Biochemist: The target is a Paenibacillus copper amine oxidase N-terminal domain-containing protein: MDEKVLEFEQLPILVDGTTLVPMRKIFESLGAEIEWHAETSTVTAHKGQTTIQLTIDSDSAIINGELTKLDAPPIIKIGVTLVPVRFISESLGTKVEWKETTKTVQITSN

The starting antibody Fv is: VH: EVQLQESGPGLVKPSQSLSLTCTVTGYSITTPFRNNWLRQLPGNKLEWMGYISYFGYIRYNPSLKRRISITRDTSKNQFFLQLNSVTTEDTATYYCARSDITGLSEDTYWGQGTSVTVSS VL: DIQMTQTTSSLSASLGDRVTISCRASQDIYYDVNWYQQKPDGTVKLLIYYSNKLRSGVPSRFSGSGSGTDYSLTISNLDQDDIATYFCQQGLSTRWTFGGGTKLEIK

Predicted starting complex, target first:
């Protein structure tokens, strides 16, 4: 079993019962390319044939052209985009877990 | 210069609807910001009521969700508050405010406020 | 809901003094606290954002600090123009909540 443990300058936060995690570091650690589009406040990400589109404040995202509901809207805190941890797992097909006791994100490859 | 200006009736009867307009100059409400309504109740109680975003996305305070409506008219650069079924407990100074979506809140601006009394 | 508490409702101080206004959140708010000045005429202005970042145009005698649940605003070298009510506000969730305010008077 392959396992990655990531540490962050911007820690995950709990907002309205949902754990939000820094998106860029996790996606880039999994080989995704991320692009920010300031005029629409939209993040696009590409990994292999997977295409992801997120818009700040929207409670839905687009994965490979299909609309997906989010547990909470993406937000920005001090230049860092934060997204629900479940969304990362679903969009990339990897197991992504927040470990409260160690304050780390663990990524388990398949 | 960024300015937000509240307008509307200063007196509303109980059980009626409160309707306010925020007129915006110095930026377009379609620029990437949140356009908020807030109120200050007696006793310095500031309450966030809701916002409409630059692309029309809306969030409400859950405590008001059944009575509040926020809309906008982009051609007039205005956004609106409607609060239904008001009581005397809705007597407050009402503010509109712009806030930033990037987490760098330096670009936050408030209107001057408009006093609304709910009374028979 | 995240509760914001300012236990001191009013302060009286002298010109040139240094005062500290405290604010406590009901949960960790990860530095996402803003401080506002409300003048007697009702005008509201942002002073400090994200715990310790000074808004452009605000005098450097204003500063903020804190972490976790406990945050504070410090005003040094008090000036007559500082007569106002000061509010903390958490911006962690989109549902903003505010402290009850601290009224500052210059004696």

Where is the site?

Structural biologist: It spans target strands and loops, including A38 to S41, T55 to D59, and I75 to I78. Numbering runs sequentially along each chain. All structures and binding effects here are computed estimates awaiting experimental confirmation.

Biochemist: Suppose the first step introduces light-chain D32->S. What happens to binding?

Structural biologist: Predicted binding decreases sharply. The CDR-L1 aspartate packs against target K77 and forms a salt bridge with it. With serine, no reliable pose emerges, plausibly because a short, neutral side chain cannot replace that pairing.

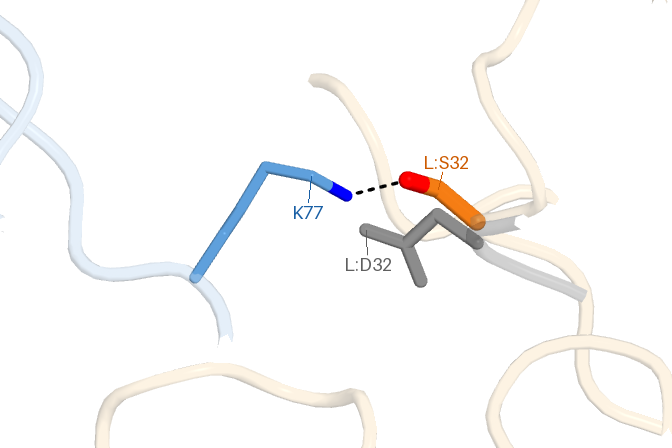
Light-chain D32->S beside target K77, with the old side chain gray, the new one orange and target residues blue. Each close-up shows one of several predicted models, with close polar atoms joined by dashes; some don't hold up in repeat predictions, and the text doesn't count them.

Biochemist: In which direction does light-chain Y30->F push binding?

Structural biologist: Downward, in the prediction. Without its hydroxyl, this CDR-L1 ring moves from target I13 to L11. Heavy-chain Y54 also trades hydrogen bonds with target T40 and S41 for one with the I56 backbone. That rearrangement may cost more than it returns.

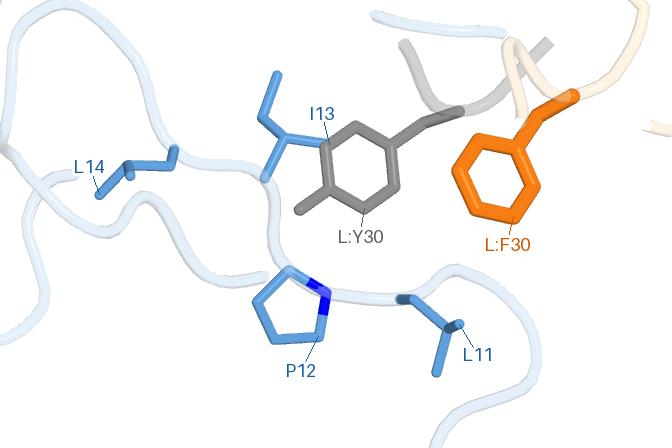
Light-chain Y30->F with target L11, P12, I13 and L14.

Biochemist: Does heavy-chain R34->G + light-chain L92->D lose or gain affinity?

Structural biologist: It loses a great deal of predicted affinity, with no dependable pose. Glycine removes CDR-H1's salt bridge to target D57, while aspartate puts charge where the CDR-L3 leucine lay against hydrophobic target I13 and V15. Either could be responsible.

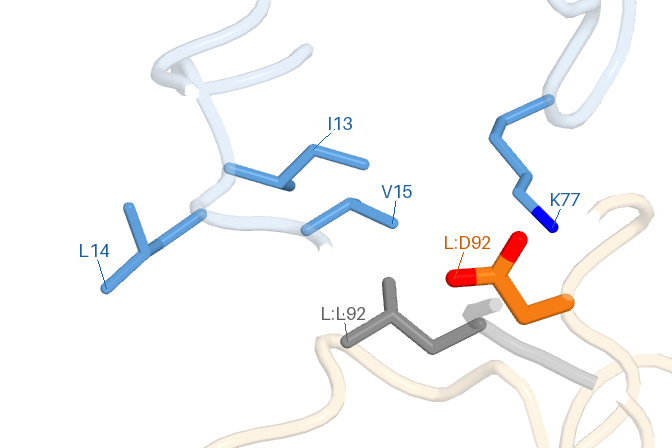
Light-chain L92->D laid onto the earlier pose, with target I13, L14, V15 and K77.

Biochemist: What does heavy-chain Y54->R + light-chain D32->M do to affinity?

Structural biologist: It greatly reduces predicted affinity, and the placement becomes uncertain. The CDR-H2 tyrosine had hydrogen bonds to target S41 and the T40 backbone. Methionine cannot form a salt bridge with target K77, echoing the serine result, though arginine may also contribute.

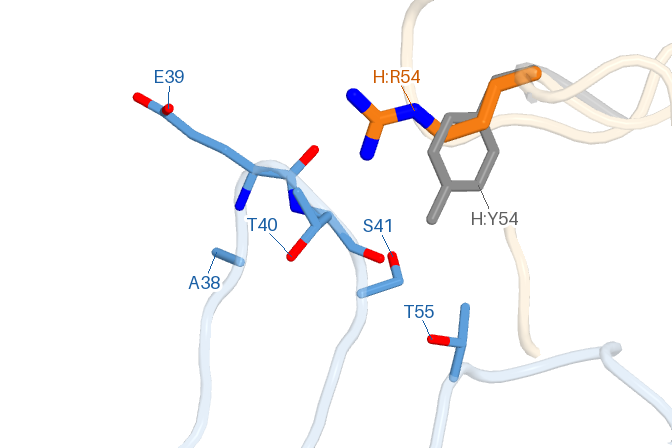
Heavy-chain Y54->R laid onto the earlier pose, with target A38 to S41 and T55.

Biochemist: How does heavy-chain P32->I + heavy-chain G103->H affect the bound state?

Structural biologist: The modelled bound state is about as stable, so the baseline stays. The CDR-H1 isoleucine finds no steady contact. In CDR-H3, where glycine only grazed the target, histidine packs against target I75 and forms a backbone-to-backbone hydrogen bond with I76. Heavy-chain R59 gains a salt bridge to target D59, but light-chain D32 loses its own to target K77, so gains and losses may cancel.

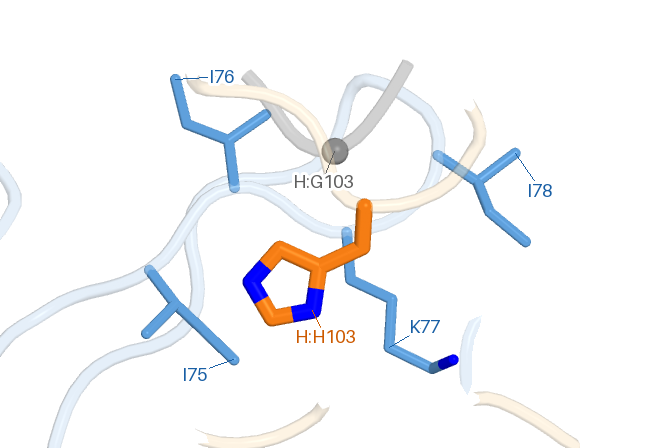
Heavy-chain G103->H with target I75, I76, K77 and I78.

Biochemist: Suppose we introduce light-chain K53->S. What happens to binding?

Structural biologist: Predicted binding stays about the same. The CDR-L2 lysine rests against target I78, while serine makes no lasting contact, suggesting that this packing contributes little.

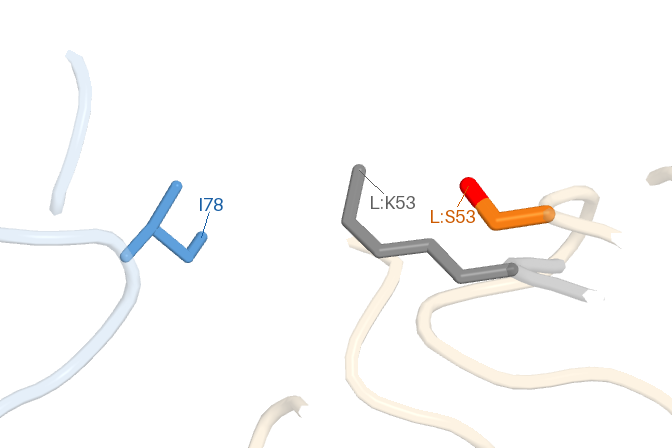
Light-chain K53->S beside target I78.

Biochemist: Which way does heavy-chain G103->R + light-chain S93->T push binding?

Structural biologist: Neither way appreciably, as modelled. Arginine only brushes target I76, and the CDR-L3 threonine, like serine, skims target V15. Heavy-chain Y51 gains a hydrogen bond to target D57, perhaps offsetting the one lost between light-chain G91 and target K77.

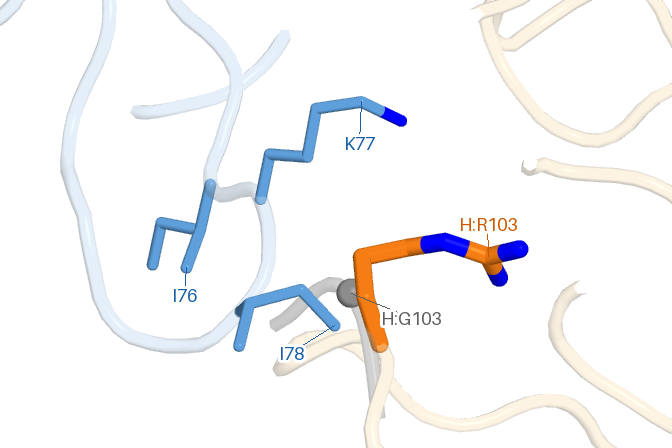
Heavy-chain G103->R with target I76, K77 and I78.

Biochemist: Does heavy-chain G103->W lose or gain affinity against the baseline?

Structural biologist: It loses heavily in the prediction, leaving no credible pose. Glycine sits close to target I76, K77 and I78. Since histidine and arginine were tolerated in their combinations, the trouble may be tryptophan's broad, rigid ring system.

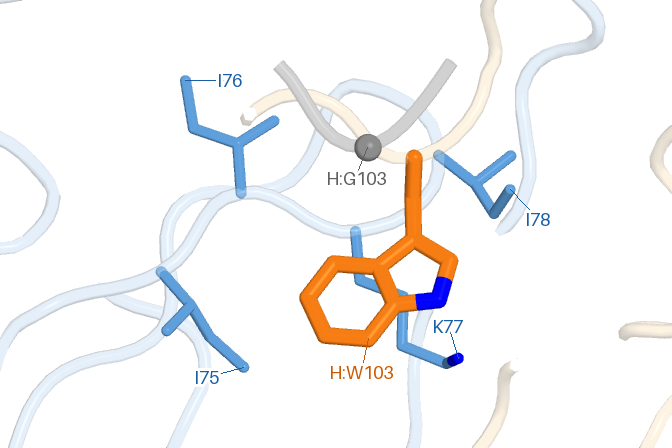
Heavy-chain G103->W with target I75, I76, K77 and I78.

Biochemist: What does heavy-chain P32->L + Y54->N + L104->T do to affinity?

Structural biologist: It raises predicted affinity, and this becomes the baseline. Leucine packs against target A38, which proline only grazed. Asparagine gives up tyrosine's hydrogen bonds and just brushes target S41, while CDR-H3 position 104 has no steady contact before or after. Heavy-chain Y51 and R59 gain hydrogen bonds to target D57, which may help, but no single mutation can be credited.

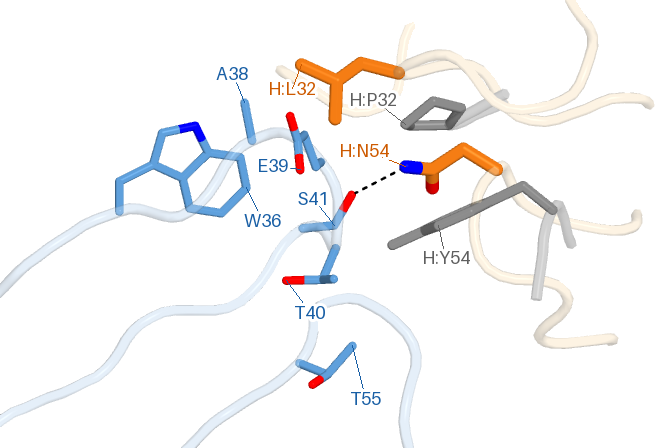
Heavy-chain Y54->N + P32->L with target W36, A38 to S41 and T55.

Biochemist: How would you characterise the impact of heavy-chain F55->T on the bound state?

Structural biologist: It is predicted to be stabilised, so the mutation is carried forward. Both side chains pack against target T40 from CDR-H2, and heavy-chain R59 loses its contact with target P73. A smaller, polar residue may suit this polar loop, but the contacts do not explain the gain.

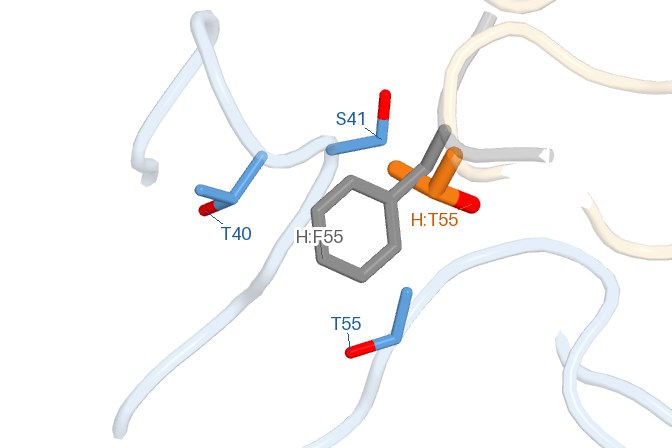
Heavy-chain F55->T with target T40, S41 and T55.

Biochemist: Now take heavy-chain N54->F + light-chain I29->V. What happens to binding?

Structural biologist: Computed binding increases, giving a new baseline. Asparagine, by now hydrogen-bonded to target S41, gives way to a ring lying against target T55. Neither CDR-L1 side chain makes steady contact. The pose shifts, and heavy-chain S53 and T55 form hydrogen bonds with target D57 as heavy-chain Y51 lets go. This new fit may explain the gain, though the mutations are not tested separately.

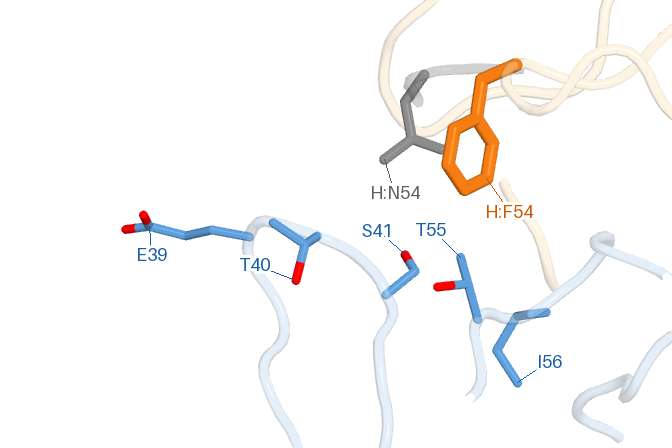
Heavy-chain N54->F with target E39, T40, S41, T55 and I56.

Biochemist: In which direction does heavy-chain R59->Y + light-chain L92->Y push binding?

Structural biologist: It stays roughly put in the prediction, and the baseline stands. CDR-H2 exchanges a salt bridge to target D16 for glancing contact with V15 and D16. Light-chain position 92 keeps its hydrogen bond to target K77, which uses the binder's backbone and so can survive a side-chain swap.

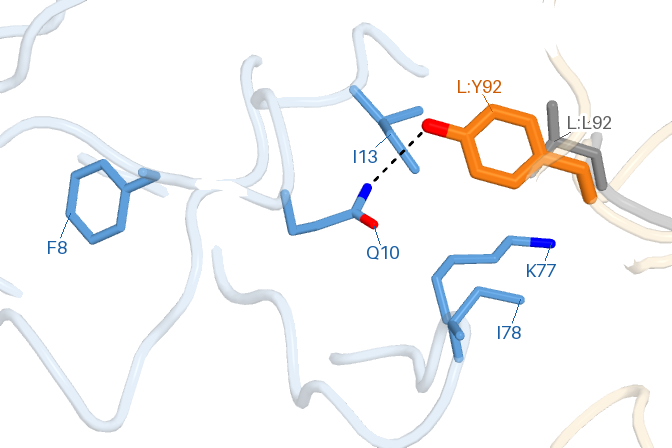
Light-chain L92->Y with target F8, Q10, I13, K77 and I78.

Biochemist: Does heavy-chain Y51->N + heavy-chain Y57->H + light-chain L92->V lose or gain affinity?

Structural biologist: It loses predicted affinity. In CDR-H2, asparagine drops a faint contact with target D57, and histidine meets target S58 where tyrosine covered D59 and P73. Valine retains the backbone bond to target K77. The pose shifts, pulling heavy-chain F54 off target T55 and breaking heavy-chain T55's bond to target D57. Disrupting that arrangement is a plausible cause.

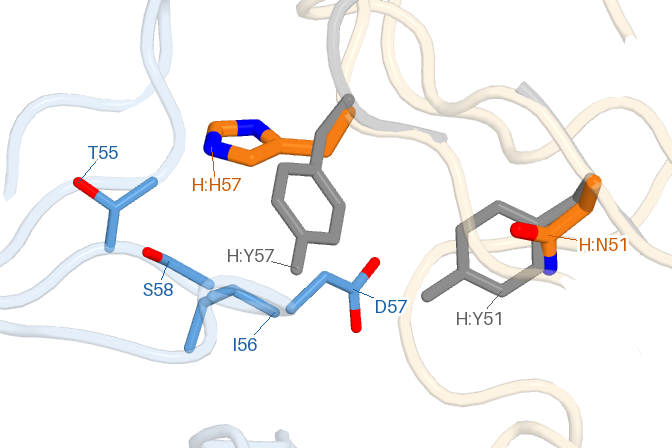
Heavy-chain Y57->H + Y51->N with target T55 to S58, the old binder laid onto the new pose.

Biochemist: What does heavy-chain S53->T + light-chain Y50->F do to affinity?

Structural biologist: It reduces predicted affinity. Serine hydrogen-bonds to the side chain of target D57, whereas threonine bonds to its backbone. The CDR-L2 ring stays against target I78 without its hydroxyl. Losing the bond to the carboxylate may matter, but either mutation could be responsible.

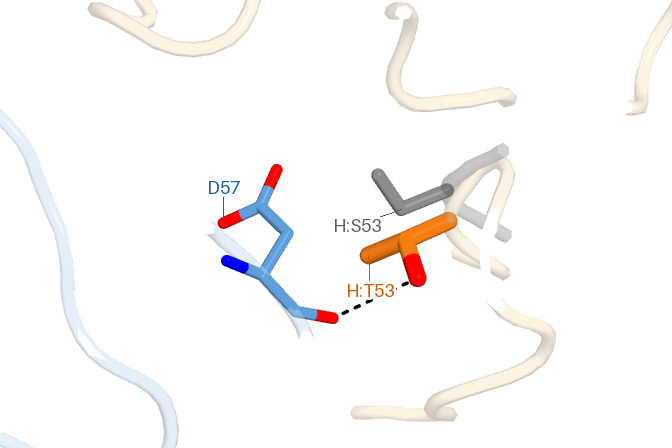
Heavy-chain S53->T beside target D57.

Biochemist: How does heavy-chain T102->N + light-chain N52->S affect the bound state?

Structural biologist: Its computed stability is essentially unaltered. The CDR-H3 threonine packs against target I76, while the more polar asparagine only skims I76, I78 and G79. CDR-L2 position 52 makes no steady contact either way. Heavy-chain F54 also leaves target T55, and the contacts do not show why these losses are tolerated.

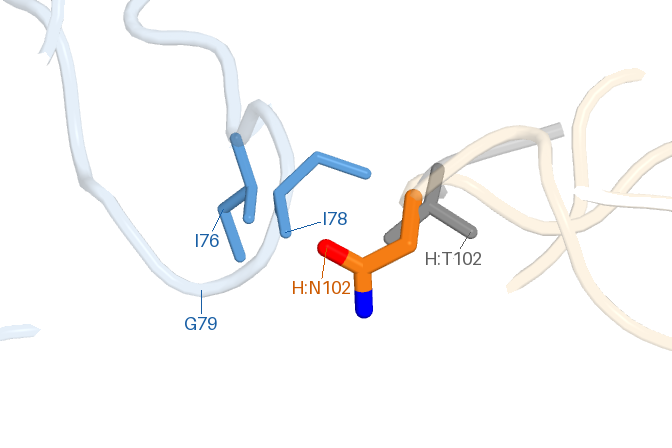
Heavy-chain T102->N with target I76, I78 and G79.

Biochemist: Which design comes out best overall?

Structural biologist: The one carrying heavy-chain P32->L + Y54->F + F55->T + L104->T and light-chain I29->V. It is predicted to bind far better than the start, with moderate confidence in its interface. Its sequence is: VH: EVQLQESGPGLVKPSQSLSLTCTVTGYSITTLFRNNWLRQLPGNKLEWMGYISFTGYIRYNPSLKRRISITRDTSKNQFFLQLNSVTTEDTATYYCARSDITGTSEDTYWGQGTSVTVSS VL: DIQMTQTTSSLSASLGDRVTISCRASQDVYYDVNWYQQKPDGTVKLLIYYSNKLRSGVPSRFSGSGSGTDYSLTISNLDQDDIATYFCQQGLSTRWTFGGGTKLEIK

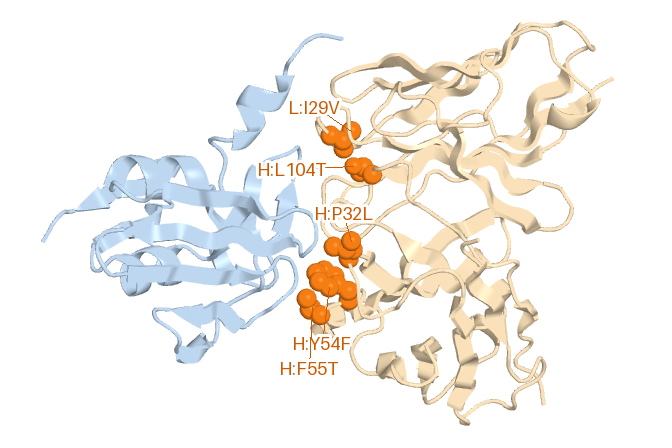
The final complex, with the target pale blue, the binder pale orange and side chains that differ from the start as orange spheres.

Biochemist: So what does this target want from a binder?

Structural biologist: The predictions favor surrounding target D57 with a positive charge at heavy-chain 34 and small polar residues at heavy-chain 53 and 55. Packing comes from heavy-chain L32 on target T40, heavy-chain F54 on target T55, and heavy-chain Y57 on target D59 and P73. Hydrophobic surfaces suit the target's isoleucines, with heavy-chain I101 on target I56 and I76, and light-chain Y50 on target I78. The backbone of light-chain 91 to 93 holds target K77.

They also favor keeping light-chain Y30 and D32, although the aspartate's salt bridge is absent from the final model. Avoid tryptophan at heavy-chain 103, and be wary of removing heavy-chain R34, putting an acid at light-chain 92, or disturbing heavy-chain S53 and Y57, bearing in mind that those last warnings come from combined mutations.